Reshaping an antibody against a bacterial DUF2442 protein

The target was a protein from Alphaproteobacteria containing DUF2442, a domain of unknown function. Its binding site spanned short strands and neighboring loops, where acidic side chains lay alongside aromatic and basic ones.

The target sequence, possibly just one domain of the protein, was: MSISAESVRFDQDQMWVSLSDGRVLGVPLAWFPRLMGASQAEREAVEISAFGLHWEGLDEDVSVAGLLSGRGDAGGIGGEAA

The starting binder, an antibody Fv, was: VH: EVQLVESGGGLVQPGGSLRLSCAASEFTYSLRKMSWVRQAPGKGLEWVSVIDRDGRTYYADSVKGRFTISRDNSKNTLYLQMNSLRAEDTGVYYCARVRRFRLLYWGQGTLVTVSS VL: DIQMTQSPSSLSASVGDRVTITCQASQDLGEPYNWYQQKPGKAPKLLIFDNTSLETGVPSRFSASGSGTDFTFTISSLQPEDIATYYCHQYYGGKQTFGQGTRLEIK

Backbone model:
Amino acid sequence: MSISAESVRFDQDQMWVSLSDGRVLGVPLAWFPRLMGASQAEREAVEISAFGLHWEGLDEDVSVAGLLSGRGDAGGIGGEAA
Amino acid sequence: EVQLVESGGGLVQPGGSLRLSCAASEFTYSLRKMSWVRQAPGKGLEWVSVIDRDGRTYYADSVKGRFTISRDNSKNTLYLQMNSLRAEDTGVYYCARVRRFRLLYWGQGTLVTVSS
Amino acid sequence: DIQMTQSPSSLSASVGDRVTITCQASQDLGEPYNWYQQKPGKAPKLLIFDNTSLETGVPSRFSASGSGTDFTFTISSLQPEDIATYYCHQYYGGKQTFGQGTRLEIK
């Protein structure tokens, strides 16, 4: 099984994604303008799937595999290859 | 309920240009993450391009530099500008709504024929 | 980019048969795969997403399984209305790849 998200918490600037392997991944909200501009209630209305984080009201989908590898479902955010 | 409708297909010579449009059947339905997928006659599906809600775009290597996906929010319309058309671009072009890493709603397609 | 290879390319089976289609990705990206059905002259329709989940309204005779690079799609008891071409698909980092398709016909 690939690594999946188990829970998500938010502070003012980051979301904190607890992963199935025990890690907690800190992700800047600024990488996702729709989340950065959203209310706390809108941010907390997240649905967690086996493969990602989903906000129906914001039309935002974030891939856990994408975050870990730096691939750009986040639209050019994260690591990059030469 | 909401349907996606493509238009703008037709016959064009190699090297020519066409602009495809995709509209929702309900004017107030906002086009958000959207994708173009094409299918050559008798062949399989091939992803062409995607635009996200923030306007970021991605293209298949076969069309980079020649095709441009865009969205005009004032007209609630998705576009695919196709320049420098080649015979291998012939096919039915579908627009599709992207949700949660998949293509949930598809239009019925518009035919593009590129022939000399 | 990844390639996705379906097997077989075409298949002929009888009503009531169990049908199996495989899809192999060229590398494991850990991203979900999807299955689409396309009937002649029609747009594709999503059947299965997130590797194994049935889309709303899809009959339970459709199922899928797999992990890593090897994915399997099954129709437990083929019905006449299942005549179609089936595609596996992966969405990854804004990009997408489809398998080449499997054309299913009734004997």

Binder residues carry HC or LC for heavy or light chain, numbered sequentially along each rather than by an antibody scheme; residues without a prefix belong to the target. All structures and binding outcomes here were computer predictions, not measurements. Each candidate was built from, and compared with, the best design so far, called the template.

The first candidate had lysine in place of HC Arg100, a CDR-H3 residue that formed a salt bridge with Glu47, packed on His54 and Asp61, and hydrogen-bonded to Asp61 through its backbone. The mutation was predicted to be a wash and was not kept. Lysine preserved the salt bridge, His54 contact and backbone bond, suggesting that one long, positive side chain could stand in for another.

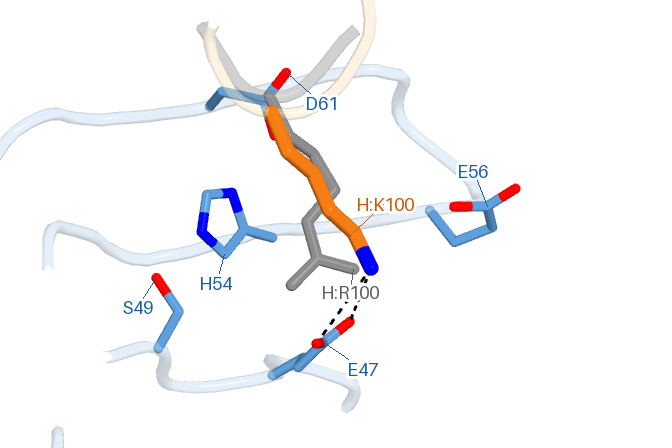
Lysine (orange) in place of HC Arg100 (gray), with target residues including Glu47, His54 and Asp61 in blue. Here and below, any dashes link polar atoms that lie close in one sampled model; the text goes by what most predictions agree on, which may be fewer bonds.

Another candidate put asparagine in place of HC Arg100, the same partner of Glu47, His54 and Asp61. When it entered the template, predicted binding declined. Asparagine retained His54 and the backbone bond but lost the salt bridge, although neighboring HC Arg99 picked up Glu47. A short, polar side chain probably covered too little of these strands.

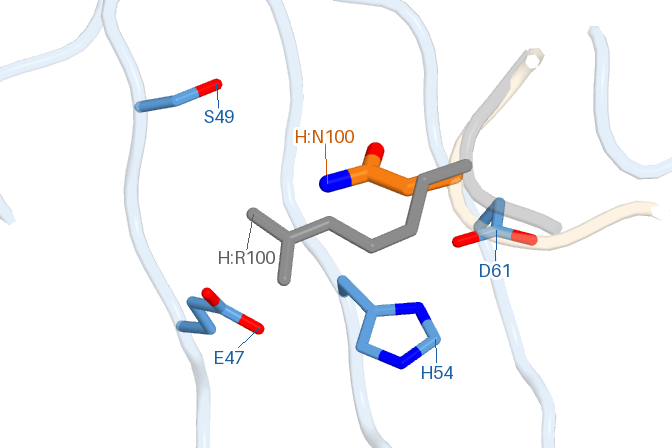
Asparagine in place of HC Arg100, near Glu47, His54 and Asp61.

In CDR-L3, asparagine went in place of LC Gly93, which only grazed Gly72 and Asp73. With it present, the modelled hold on the target stayed about the same, so the template stood. The pose shifted and asparagine packed on Arg71 while LC Leu29 let go of that residue, perhaps an even trade.

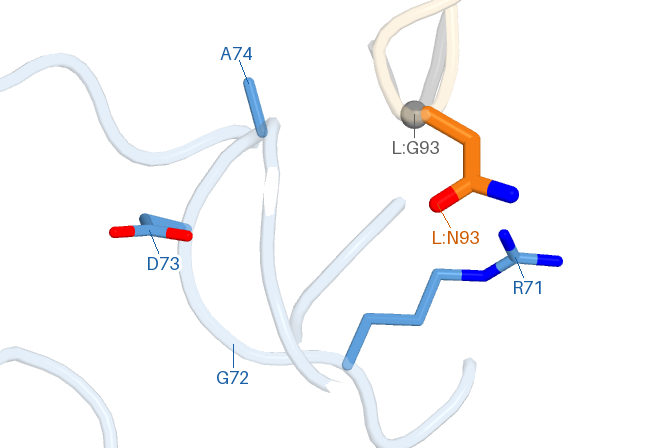
Asparagine in place of LC Gly93, near Arg71, Gly72 and Asp73.

Next came aspartate in place of HC Arg56, a CDR-H2 residue that brushed Trp31 and the loop from Gly75 to Ile77. Compared with the template, it produced equivalent predicted binding and was set aside. Aspartate found no steady partner, and the tolerance of a reversed charge suggested that this position contributed little in that pose.

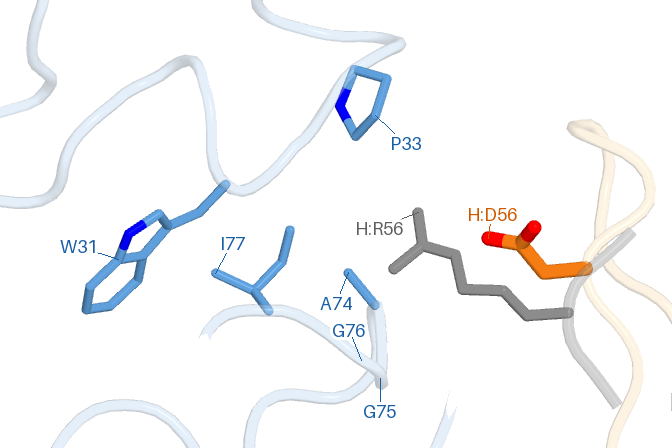
Aspartate in place of HC Arg56, near Trp31, Gly76 and Ile77.

In CDR-L1, histidine was tried in place of LC Glu31, which hydrogen-bonded to Ser63 and formed a salt bridge with Arg71. The binder was now predicted to bind less readily. The pose moved, histidine touched only Ala65, and LC Leu29 also lost Arg71. The rigid ring apparently offered little in return for the contacts it gave up.

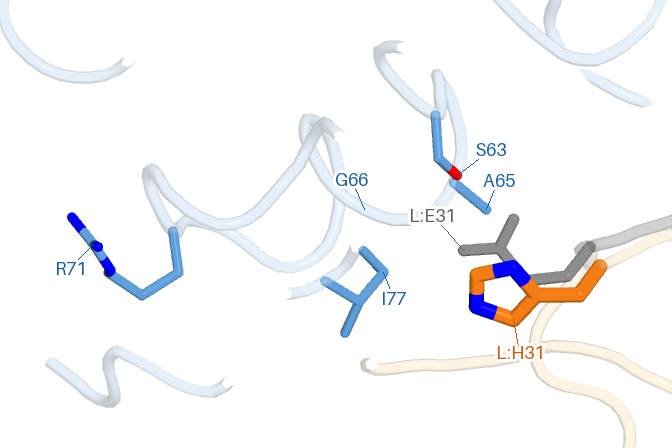
Histidine in place of LC Glu31, near Ser63, Ala65 and Arg71.

Aspartate in place of LC Tyr91 changed a CDR-L3 residue that had only fleeting contact with Asp73. The computed verdict was no real change, and the tyrosine stayed. Aspartate made no lasting contact, so the position was probably too peripheral to matter much.

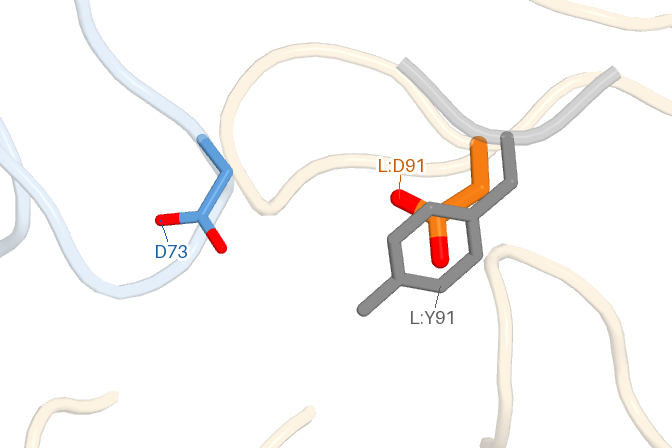
Aspartate in place of LC Tyr91, shown with Asp73.

In CDR-L2, leucine went in place of LC Asp50, which packed against Phe51. This was likely a setback, according to the prediction. Leucine still packed on Phe51, and a greasy side chain beside an aromatic ring would normally seem a good match. The contacts did not explain the decline.

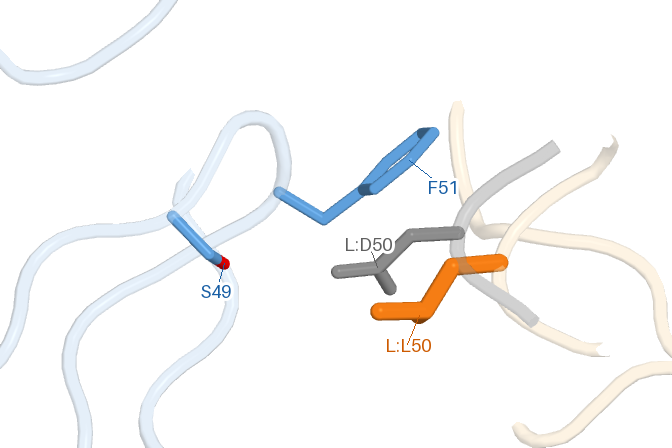
Leucine in place of LC Asp50, near Ser49 and Phe51.

Glutamate in place of HC Asp54 lengthened a CDR-H2 side chain that formed a salt bridge with Arg34 while sitting near the like charge of Glu60. On its introduction, predicted binding held steady, leaving the template unchanged. Glutamate kept both relationships and added packing on Pro33 and Arg34. Either acid seemed able to serve Arg34.

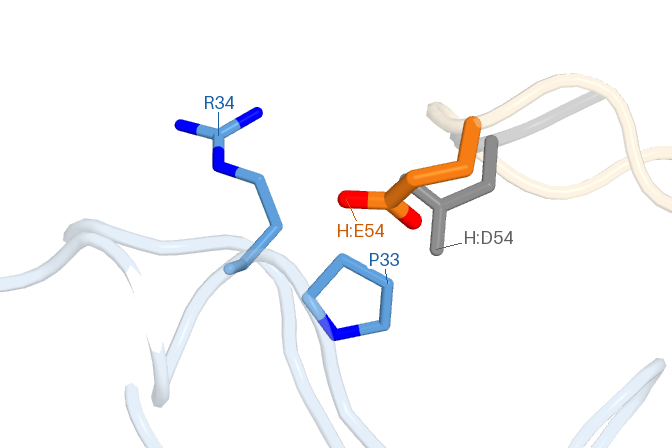
Glutamate in place of HC Asp54, near Pro33 and Arg34.

Back in CDR-H3, phenylalanine went in place of HC Arg100, with its Glu47 salt bridge and its contacts to His54 and Asp61. The binder's modelled hold tightened, and this candidate became the template. The ring lay across Glu47, Ser49, Gly52, Leu53 and His54, and the backbone bond to Asp61 survived. Broad, flat packing apparently suited these strands better than a charged tip. The pose also shifted, with HC Arg97 gaining a salt bridge to Glu56 and LC Leu29 leaving Arg71.

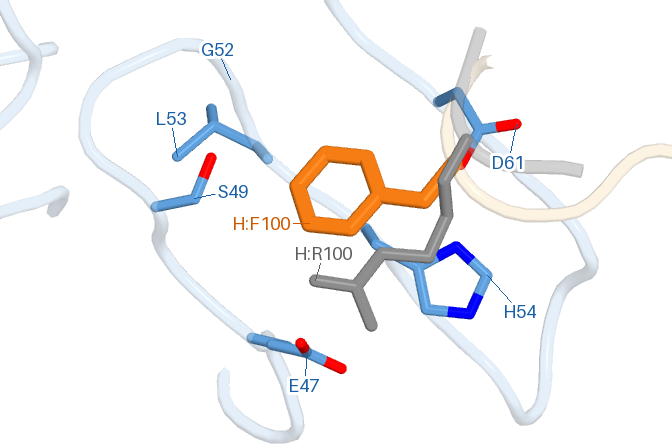
Phenylalanine in place of HC Arg100, among Glu47, Ser49, Gly52, Leu53 and His54.

Asparagine in place of LC Gly93 was then tried on this template, where the glycine skimmed Ile77 and Gly78. It produced equivalent predicted binding and was not adopted. Asparagine again reached Arg71, a contact that seemed to add little.

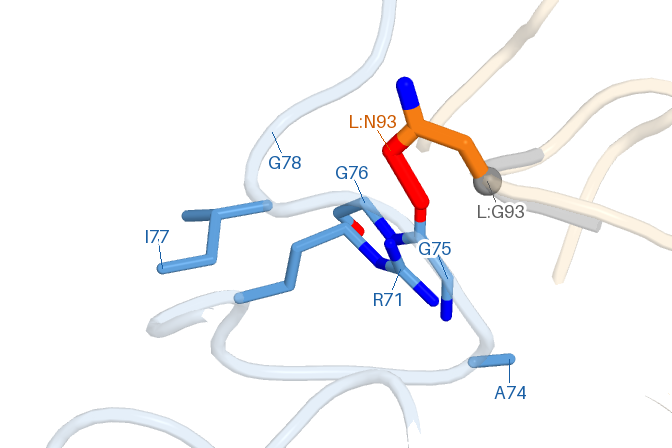
Asparagine in place of LC Gly93, near Arg71, Ile77 and Gly78.

The following candidate had methionine in place of LC Glu31, which by now hydrogen-bonded to Ser63 and packed on Ala65, with no salt bridge to Arg71. The binder was predicted to bind more readily, and the mutation was carried forward. Methionine packed on both Ser63 and Ala65, while HC Lys33 gained a salt bridge with Asp61. With the glutamate's charge unpaired, a neutral, flexible chain plausibly fitted better, keeping the Ser63 contact that histidine had lost in the earlier template.

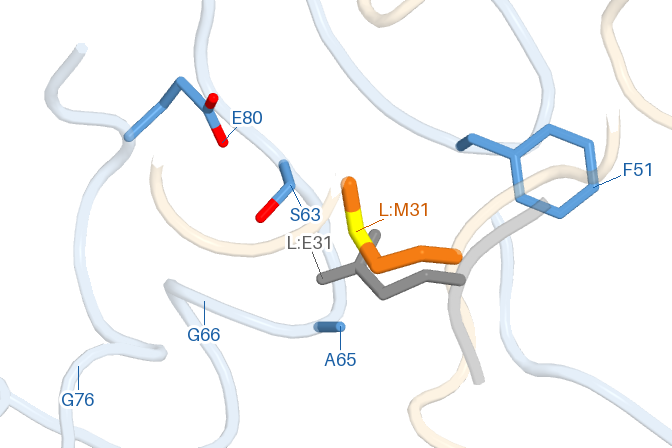
Methionine in place of LC Glu31, near Phe51, Ser63 and Ala65.

Tyrosine in place of HC Asp52 altered a CDR-H2 position with no steady target contact. The prediction showed a regression from the template. Tyrosine found no partner either, while HC Asp54 lost its packing on Arg34 and HC Phe100 its backbone bond to Asp61. The bulky ring may have disturbed nearby loops, but the contacts gave no clear cause.

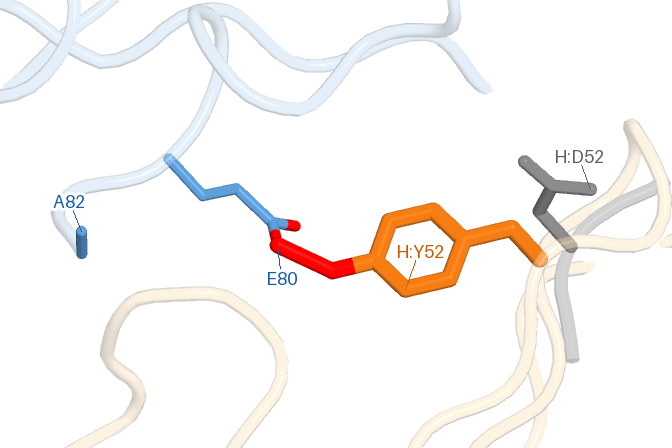
Tyrosine in place of HC Asp52, shown with Glu80 and Ala82.

Tyrosine in place of HC Phe100 added a hydroxyl to the ring spanning Glu47, Ser49, Gly52, Leu53 and His54. It was predicted to be a major setback. Tyrosine hydrogen-bonded to Glu47 and still touched His54, but lost the other packing partners and the backbone bond to Asp61. HC Arg99 also lost Glu47 and His54. Accommodating the hydroxyl probably pulled the ring out of its seat.

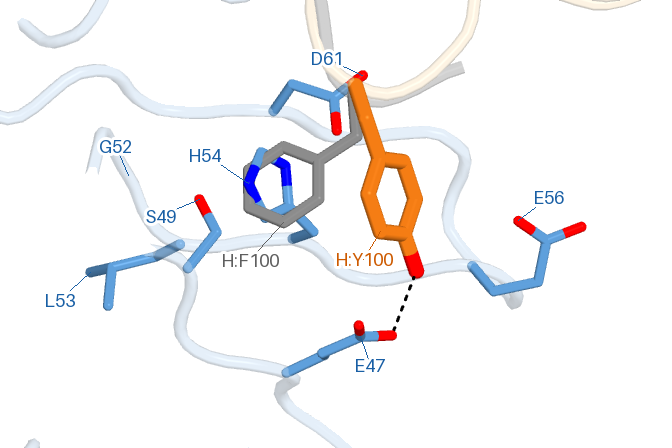
Tyrosine in place of HC Phe100, among Glu47, Ser49, Gly52, Leu53 and His54.

One candidate combined glutamate in place of HC Asp52, threonine in place of LC Met31, arginine in place of LC Pro32 and isoleucine in place of LC Tyr91. The methionine had packed on Ser63 and Ala65 and the proline on Phe51; the tyrosine had grazed Glu80, and the aspartate had no regular partner. When these were introduced, predicted binding declined steeply, and the complex could not be modelled reliably. Disrupting CDR-L1 packing was a plausible cause, though no single mutation could be blamed.

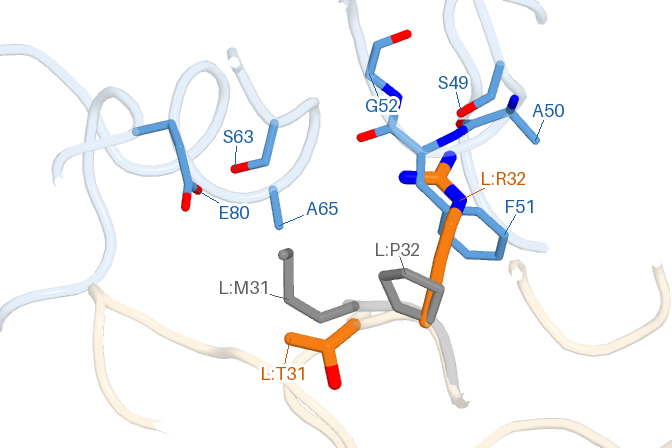
Arginine in place of LC Pro32 and threonine in place of LC Met31, laid onto the template's pose near Phe51, Ser63 and Ala65.

Glutamate in place of HC Arg99 reversed the charge of a residue that formed salt bridges with Glu47 and Glu56 and packed on His54. With it present, the predicted hold loosened drastically, and no trustworthy binding arrangement emerged. An acid between two target glutamates would presumably have turned attraction into repulsion.

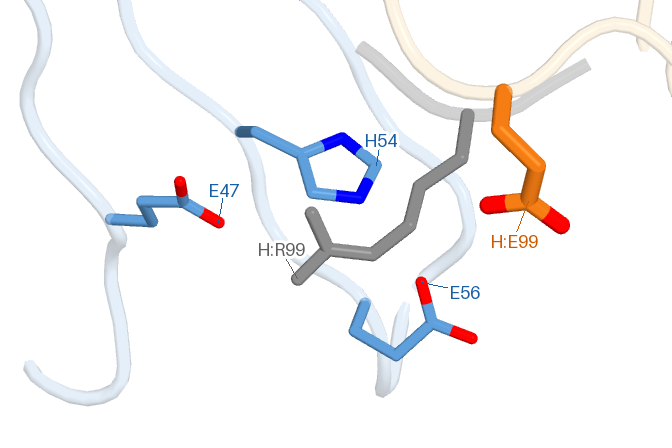
Glutamate in place of HC Arg99, near Glu47, His54 and Glu56.

Isoleucine then went in place of HC Tyr58, a CDR-H2 residue without a consistent contact. It produced about the same predicted binding as the template and was not retained. Isoleucine packed on Ile77, a natural hydrophobic pairing that seemed insufficient to make a difference.

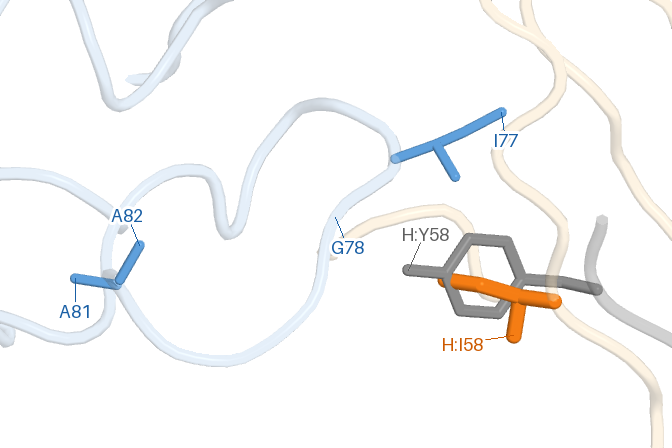
Isoleucine in place of HC Tyr58, near Ile77 and Gly78.

Another combination had tryptophan in place of HC Asp54, histidine in place of HC Arg99, threonine in place of HC Phe100 and leucine in place of LC Gly93. The aspartate had paired with Arg34, the arginine with Glu47 and Glu56, and the phenylalanine had covered the strands around His54; the glycine had skimmed Gly76, Glu80 and Ala81. The binder was now predicted to bind far less readily. Tryptophan packed on Arg34, Leu58 and Asp59, and leucine on Arg71, but histidine merely brushed His54 and Glu56, and threonine touched only His54 and Asp61. Losing salt bridges and ring packing together probably outweighed the gains, though their shares could not be separated.

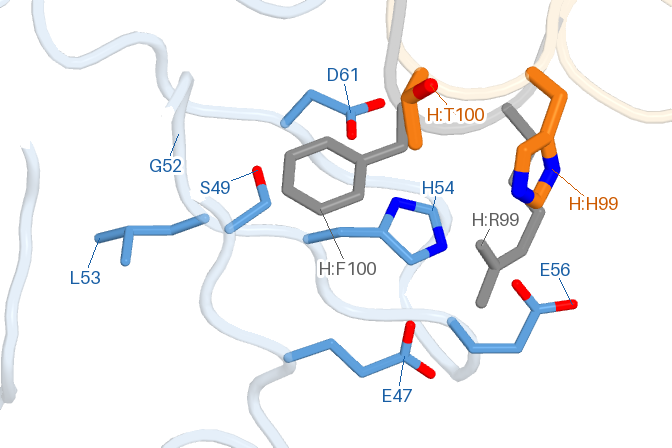
Threonine in place of HC Phe100 and histidine in place of HC Arg99, near Glu47, His54, Glu56 and Asp61.

A further candidate carried valine in place of HC Tyr29, lysine in place of HC Arg56, leucine in place of HC Tyr58 and asparagine in place of LC Gly93. Neither tyrosine had a steady contact, the arginine now formed a salt bridge with Glu60, and the glycine lay lightly against Gly76, Glu80 and Ala81. The computed verdict was an improvement on the template, and all were kept. Leucine packed on Ile77, lysine and asparagine only brushed the loop around it, and valine had no stable partner. In CDR-H1, HC Arg32 gained salt bridges with Glu56 and Asp59, while HC Arg97 lost Asp59. The benefit may have been collective, since asparagine alone had changed little, as had isoleucine's similar contact with Ile77.

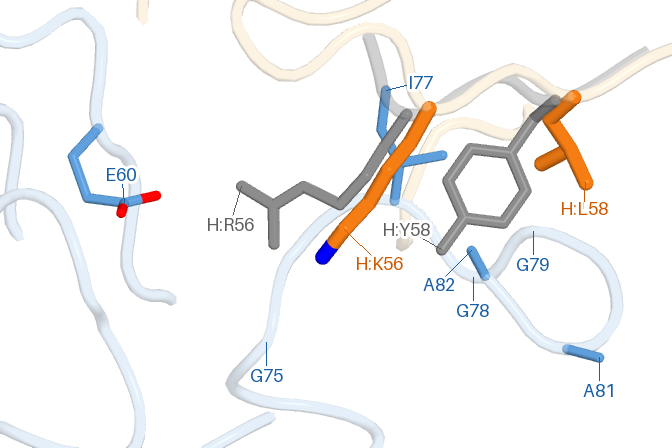
Lysine in place of HC Arg56 and leucine in place of HC Tyr58, near Glu60, Ile77 and Gly78.

That candidate was the best overall, with a confidently modelled interface and far better predicted binding than the start. It carried HC Val29, Lys56, Leu58 and Phe100, together with LC Met31 and Asn93.

Its sequence was: VH: EVQLVESGGGLVQPGGSLRLSCAASEFTVSLRKMSWVRQAPGKGLEWVSVIDRDGKTLYADSVKGRFTISRDNSKNTLYLQMNSLRAEDTGVYYCARVRFFRLLYWGQGTLVTVSS VL: DIQMTQSPSSLSASVGDRVTITCQASQDLGMPYNWYQQKPGKAPKLLIFDNTSLETGVPSRFSASGSGTDFTFTISSLQPEDIATYYCHQYYNGKQTFGQGTRLEIK

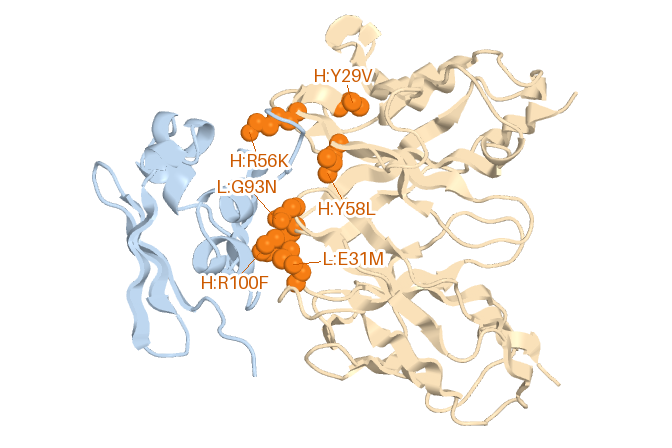
The final complex, with the target in pale blue, the binder in pale orange and side chains that differ from the start as orange spheres.

For this target, the predictions favored a plain aromatic ring surrounded by positive charge. HC Phe100 covered the strands from Glu47 to His54, with HC Arg99 beside it pairing with Glu47 and Glu56. HC Arg32, Lys33 and Arg97 met the acidic stretch of Glu56, Asp59 and Asp61, though they were never varied. An acid of either length at HC 54 suited Arg34. On the light-chain side, flexible, neutral LC Met31 was preferred against Ser63, while LC Pro32, Asp50 and Asn51 joined HC Phe101 around Phe51.

The predictions counted most strongly against an acid at HC 99 and a hydroxyl on the ring at HC 100. They also disfavored asparagine at HC 100, tyrosine at HC 52, histidine at LC 31 and leucine at LC 50. HC 56 and 58 and LC 91 and 93 tolerated the single mutations tried, making them safer places to explore while the CDR-H3 ring and its neighboring charges stayed intact.